The surface this nanobody covers on its target, a bacterial toxin, combines an exposed strand, the loops at either end of it and a nearby helix. Hydrophobic side chains lie there among charged ones.

Target sequence: MIFEYDPDKNNTNKVKHGIDFEEAKLLWCDPMRLEIPAKNTDEPRFLVIGLIDEKHWSAVVTYRNKNIRIISVRRARKEEVGLYESI

Starting nanobody, numbered sequentially rather than by an antibody scheme: QLQLVESGGGLVQPGGSLRLSCEASGFSLSLAVPGWYRQAPGKQRELVAFIDFKGRTRYADSVKGRFTISRDNAKNTVYLQMNSLRPEDTAIYYCAAMIVESGELAQYWGKGTPVTVSS

Predicted structure:
Amino acid sequence: MIFEYDPDKNNTNKVKHGIDFEEAKLLWCDPMRLEIPAKNTDEPRFLVIGLIDEKHWSAVVTYRNKNIRIISVRRARKEEVGLYESI
Amino acid sequence: QLQLVESGGGLVQPGGSLRLSCEASGFSLSLAVPGWYRQAPGKQRELVAFIDFKGRTRYADSVKGRFTISRDNAKNTVYLQMNSLRPEDTAIYYCAAMIVESGELAQYWGKGTPVTVSS
């Protein structure tokens, strides 16, 4: 897996949400992670819901060939946690 | 307008089989995560199975090995093959599709198809 992201957004995400995109790579180590498509016009986006160190996180990403572009990461919302735990 | 229509429910003997179908209109199931839920009388609605855009499947422990979810994108349809049915599988079965809209998780629901497993 090859990850890419905007370094300025990486720094801003750490300040705002308490996680940077390097740490967020661990989301792809969760085999139970959910990947839900988002409505969009051009490049498909996905909401990825999963566990990092027993906390639920949600990342907005795009897939480009074999690359994962991380756009943002935040703590999962209650509804997103509920969906994840229903499996 | 977005619709999910279930079919294939009915009355069946214990140990029998049913195949549920859910046809989507107004959107493509390939752009969503379709799944099946069920609700028995007096109980909360529970997940039965879903299939993601990569074709990965998830099942509730209670149905593993007996139920199979699949889809046919050409028909815009998702299926639930239910084998070795038990009285405990009696419920209304709902088709659902999950998608993110404007940053929020959205779930679209069918009206449900009743399944009764009884002698």

Every structure and outcome here is computed, and none is measured in an assay. Each trial alters the running best, initially the starting nanobody.

Trial 1 makes F53W in the binder's CDR2 loop and L105K in CDR3. F53 rests against target E35, F46 and Y63, and L105 against target I36 and L83. Does the variant gain or lose predicted affinity?

Prediction: It loses a great deal and is set aside. No reliable pose emerges. Placing a charge on a hydrophobic patch is a plausible cause, though neither substitution is tested alone.

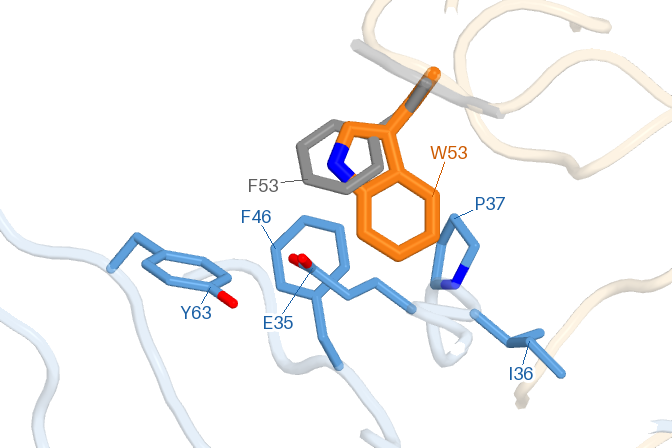
F53W laid onto the earlier pose near target E35, F46 and Y63, with the old side chain gray, the new one orange and target residues blue. Here and below, any dashes link polar atoms that lie close in one sampled model; the text goes by what most predictions agree on, which may be fewer bonds.

Trial 2 pairs F53W with R58M. Binder R58 hydrogen-bonds to the target backbone at P31 and R33 and touches M32 and I87. How does the variant compare with the running best?

Prediction: It matches closely and is not kept. W53 hydrogen-bonds to target E35, and M58 retains only M32. Binder R56 takes over the backbone bonds, perhaps compensating.

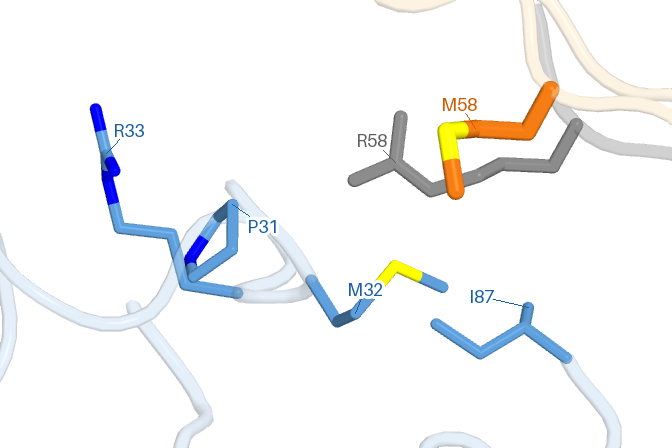
R58M beside target P31, M32, R33 and I87.

Trial 3 combines A32L and K54A. Binder A32 grazes target P37, while K54 forms a salt bridge with target E35. Is the effect enhancing, neutral or detrimental?

Prediction: Enhancing, and both carry forward. Neither new side chain makes much contact, but binder F53 gains a backbone bond with target E35 and reaches P37. CDR2 may settle better against the strand.

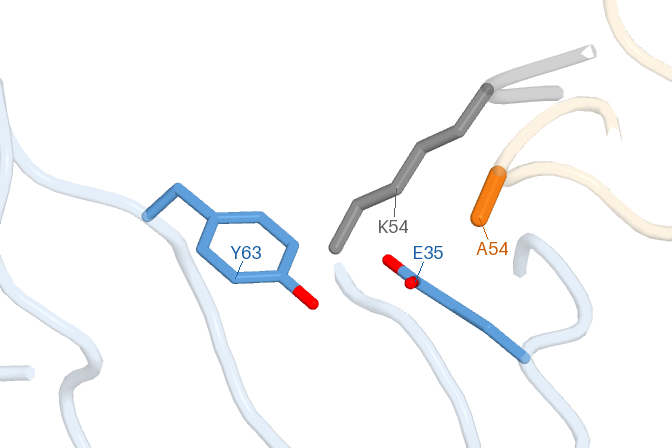
K54A near target E35 and Y63.

Trial 4 makes R56E and L105N. Binder R56 bonds to the backbone of target R33, and L105 lies against target I36, E79, E80 and L83. Could this cost some modelled grip?

Prediction: Yes, the grip loosens greatly, and both are dropped. The binder cannot be placed with confidence. As in trial 1, a polar residue at 105 is suspect, but it arrives with another change.

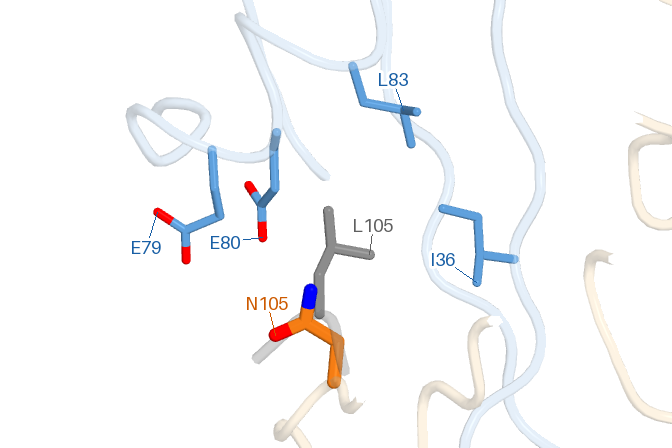
L105N laid onto the earlier pose near target I36, E79, E80 and L83.

Trial 5 makes F50W, where the binder's phenylalanine contacts target L34 and I87. Is it likely to strengthen predicted binding?

Prediction: No, it weakens it sharply, so F50 stays. W50 touches target L34 and L83, while binder F53 and R56 lose their bonds to the target backbone. The larger ring probably displaces CDR2.

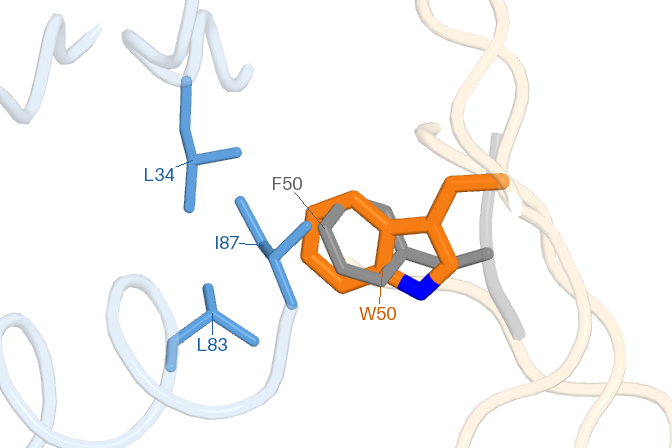
F50W among target L34, L83 and I87.

Trial 6 makes E104R, replacing a CDR3 glutamate that only brushes target R77. Does predicted affinity rise or fall?

Prediction: It rises, and E104R is kept. Despite lying against the like-charged target R77, the arginine forms a salt bridge with E79 on the helix, which apparently outweighs any repulsion.

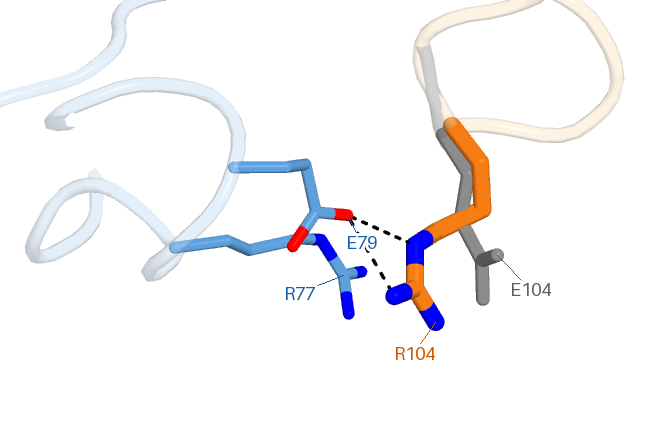
E104R beside target R77 and E79.

Trial 7 combines V33A and A54K. Binder V33, in CDR1, touches target I36, while A54 has no steady partner. How does this variant compare?

Prediction: It falls short of the running best. K54 regains its salt bridge to target E35 and bonds to Y63, but binder F53 and I99 leave target P37, and L105 leaves I36. The polar contacts may not repay the lost packing.

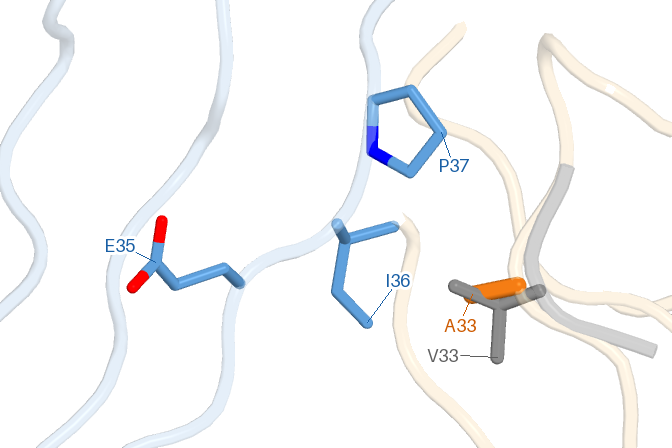
V33A near target E35, I36 and P37.

Trial 8 makes D52R and I99F. Binder D52 skims target R33, L34 and E35, and I99 lies along target P37, A38 and K39. Would you call this enhancing, neutral or detrimental?

Prediction: Strongly detrimental, so neither is kept. R52 bonds to target R33's backbone, F99 retains only K39, and binder F53 loses its backbone bond with E35. Added bulk may disturb the alignment along the strand.

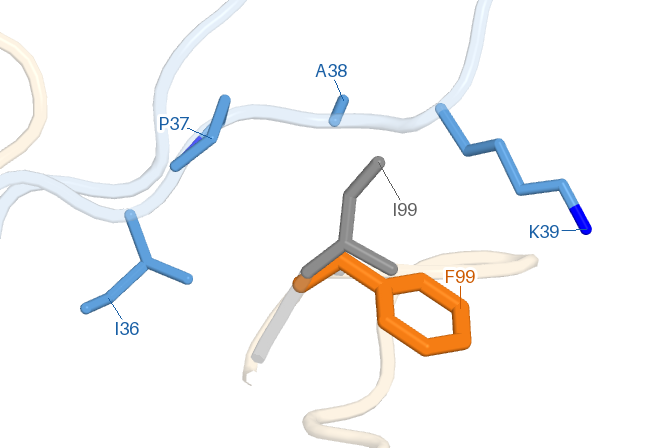
I99F beside target P37, A38 and K39.

Trial 9 pairs V33A, next to target I36, with V100F. Binder V100 touches target I36, A38 and L47 and makes backbone bonds with P37 and K39. Might the modelled grip suffer?

Prediction: No, it tightens, and both carry forward. F100 keeps those contacts except I36, A33 makes little contact, and binder D52 now bonds to target E35's backbone. Shrinking one side chain while enlarging another may improve the fit.

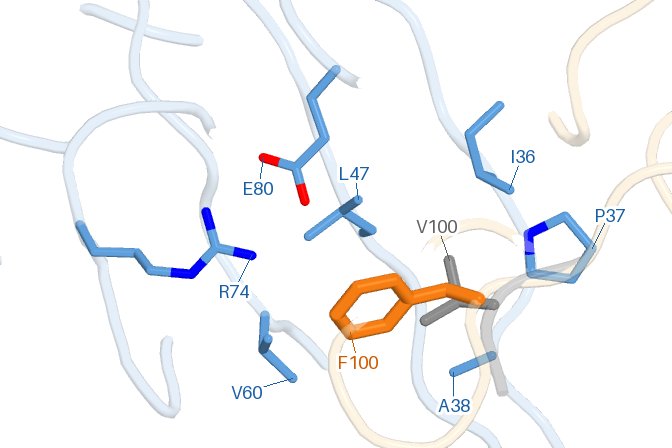
V100F among target I36, P37, A38 and L47.

Trial 10 makes A106V and Q107L, at CDR3 positions with no steady target contact. Is stronger binding expected?

Prediction: Yes, and both join the running best. Neither new residue engages the target, so direct contacts do not explain the gain. An effect on loop shape is possible.

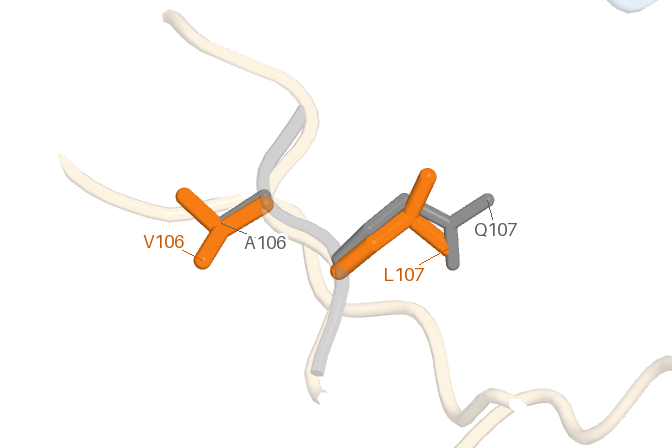
A106V and Q107L, with no target residue close enough to draw.

Trial 11 combines I99Q and L105M. Binder I99 touches target A38 and K39, while L105 sits against target E79, E80 and L83, with a backbone bond to E79. Is predicted affinity gained or lost?

Prediction: Much is lost, and both are discarded. The new residues keep the same partners, which leaves the drop unexplained by contacts.

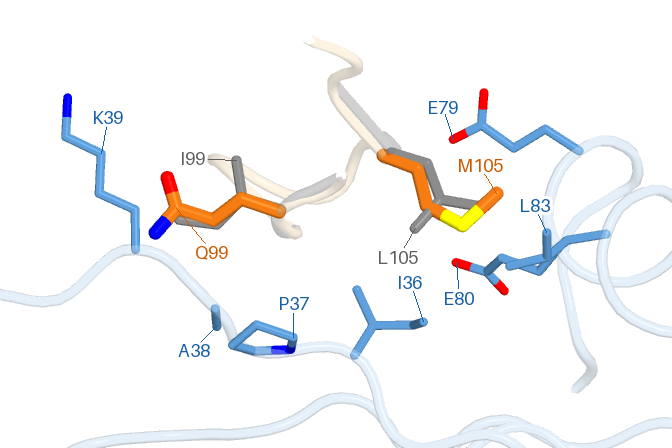
I99Q and L105M near target A38, K39, E79, E80 and L83.

Trial 12 makes F100M and G103W. Binder F100 rests on target A38 and L47, and G103 grazes target R77 and E79. How does the variant fare against the running best?

Prediction: It falls far short. M100 adds target V60, and W103 reaches L47, S58, V60 and R74, yet binder L105 loses its backbone bond to target E79. The extra contacts may come at the price of a strained CDR3.

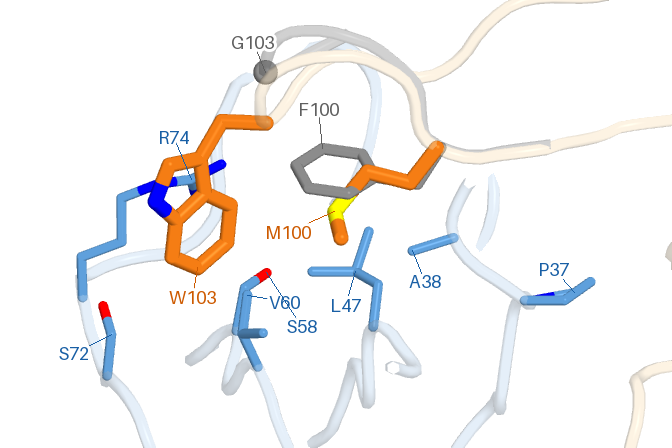
F100M and G103W near target A38, L47, S58, V60 and R74.

Trial 13 pairs D52Y with E101S. Binder D52 bonds to target E35's backbone, and E101 forms a salt bridge with target K39. Is the pair enhancing, neutral or detrimental?

Prediction: Highly detrimental, and it is dropped. Y52 lies against target L34 and E35 without the hydrogen bond, and S101 touches K39 without the salt bridge. Either loss could matter.

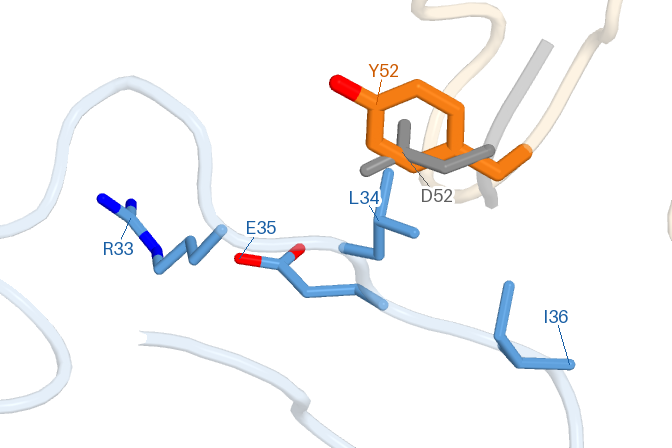
D52Y beside target R33, L34, E35 and I36.

Trial 14 makes R56Y. The binder's arginine pairs with target E35 but also lies against the positive R33. Could replacing it loosen the modelled grip?

Prediction: No, the grip stays about the same, and R56 is retained. Y56 has no steady contact, so losing both an attraction and a repulsion may roughly balance out.

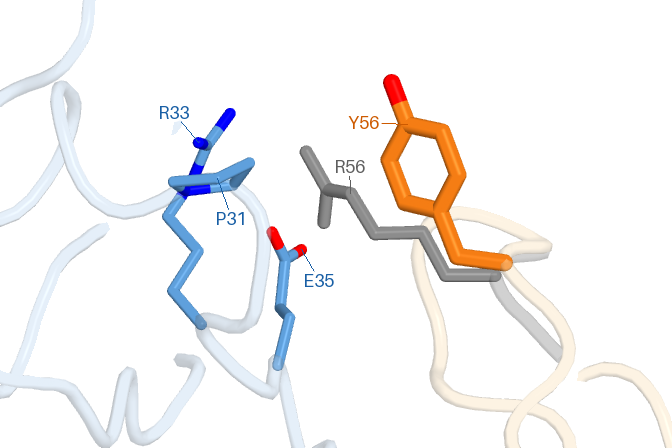
R56Y near target P31, R33 and E35.

Trial 15 combines L32W and M98V. Binder L32 brushes target P37, and M98 contacts target I36 and L83. Is this likely to strengthen predicted binding?

Prediction: No, it weakens it, and neither is kept. W32 still only brushes P37, while V98 scarcely reaches the methionine's partners, suggesting lost hydrophobic packing.

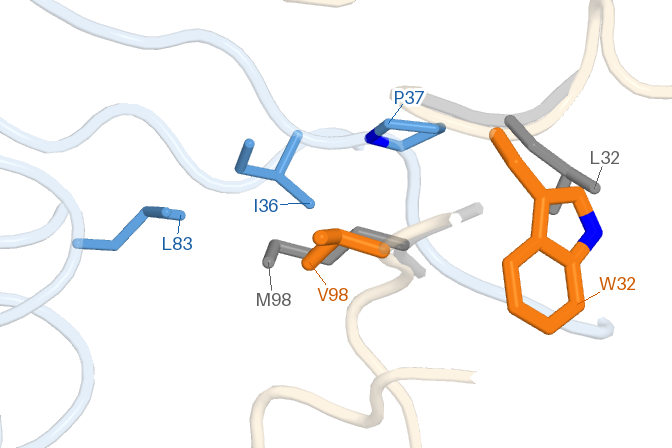
L32W and M98V near target I36, P37 and L83.

Trial 16 makes A54L and R58H. Binder A54 skims target E35, while R58 bonds to the target backbone at P31 and R33 and touches M32, L34 and I87. Which way does predicted affinity move?

Prediction: Steeply down, so the running best stands. L54 meets target E35 and H58 keeps L34 and I87, but the bonds from binder positions 58 and 52 to the target backbone vanish. Histidine may be too short, or leucine may crowd the strand.

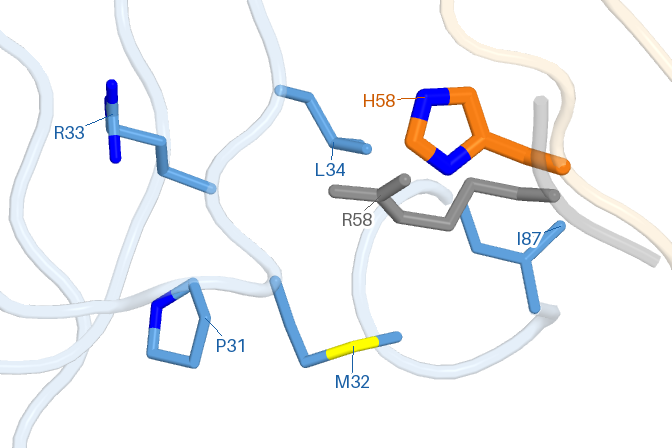
R58H among target P31, M32, R33, L34 and I87.

Trial 17 pairs F53Y with E101S. Binder F53 makes a backbone bond with target E35 and touches P37 and F46, while E101 pairs with target K39. How does this variant compare?

Prediction: It comes out about level and is not adopted. Y53 preserves the contacts, and S101 again lacks the salt bridge. That bridge seems dispensable, which points toward D52Y as the trouble in trial 13.

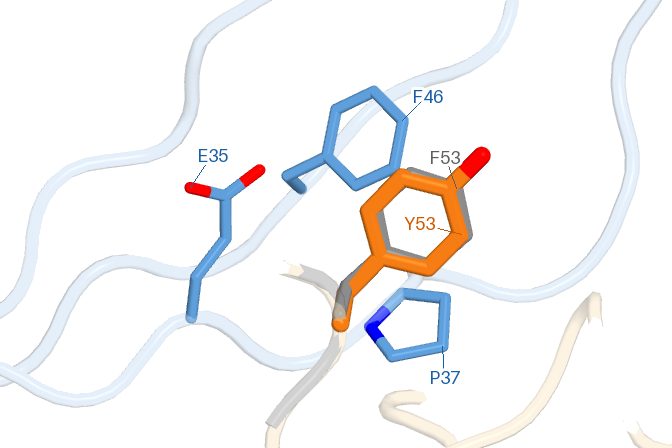
F53Y beside target E35, P37 and F46.

Trial 18 makes M98V alone, where the binder meets target I36 and L83. Is it enhancing, neutral or detrimental?

Prediction: Detrimental, so M98 stays. Valine hardly reaches either residue, and binder L105 loses its backbone bond to target E79. This substitution could account for trial 15 by itself, probably because the patch needs a longer side chain.

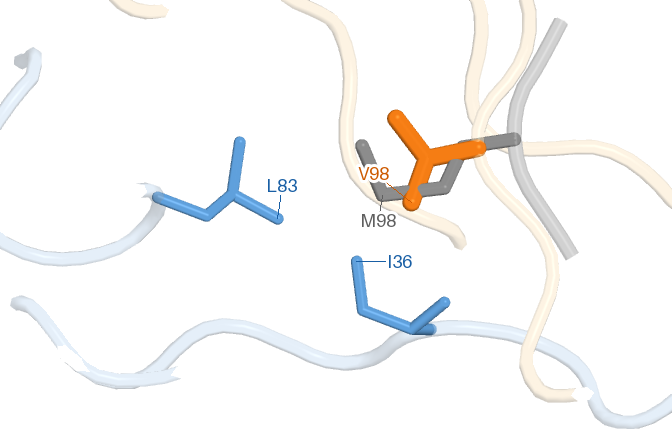
M98V near target I36 and L83.

The best design overall comes from trial 10 and carries A32L, V33A, K54A, V100F, E104R, A106V and Q107L. Its interface is confidently modelled, and its predicted binding is far better than that of the starting nanobody.

Final sequence: QLQLVESGGGLVQPGGSLRLSCEASGFSLSLLAPGWYRQAPGKQRELVAFIDFAGRTRYADSVKGRFTISRDNAKNTVYLQMNSLRPEDTAIYYCAAMIFESGRLVLYWGKGTPVTVSS

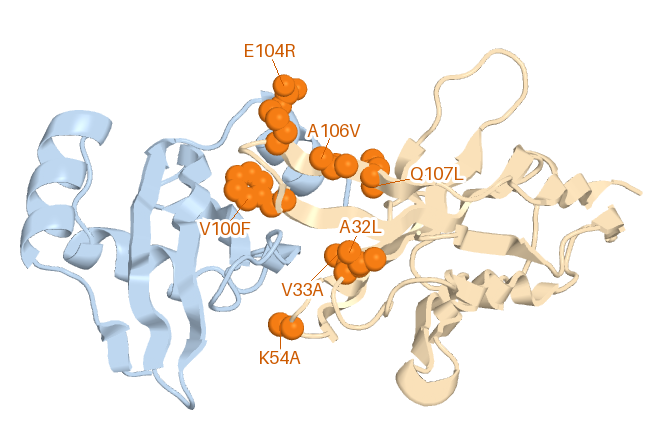
The final complex, with the target pale blue, the binder pale orange and side chains that differ from the start as orange spheres.

The predictions favor a binder that hydrogen-bonds along the target's exposed backbone: R58 to target P31 and R33, D52 and the backbone of F53 to E35, and the backbone of F100 to P37 and K39. Around these bonds they favor well-fitted hydrophobic side chains, with F50 against target L34, I36 and I87, a long M98 against I36 and L83, and L105 on the helix. They also favor an aromatic residue at binder position 53 and an arginine at 104 to pair with target E79.

Binder I99, A54, V106 and L107 are worth keeping, though the evidence comes only from paired substitutions, while the salt bridges from positions 56 and 101 appear optional. The predictions argue against tryptophan at 50 and valine at 98 and, less certainly, against polar residues at 105 or bulky ones at 52 and 103. Above all, they disfavor extra side-chain contacts that come at the expense of backbone hydrogen bonds.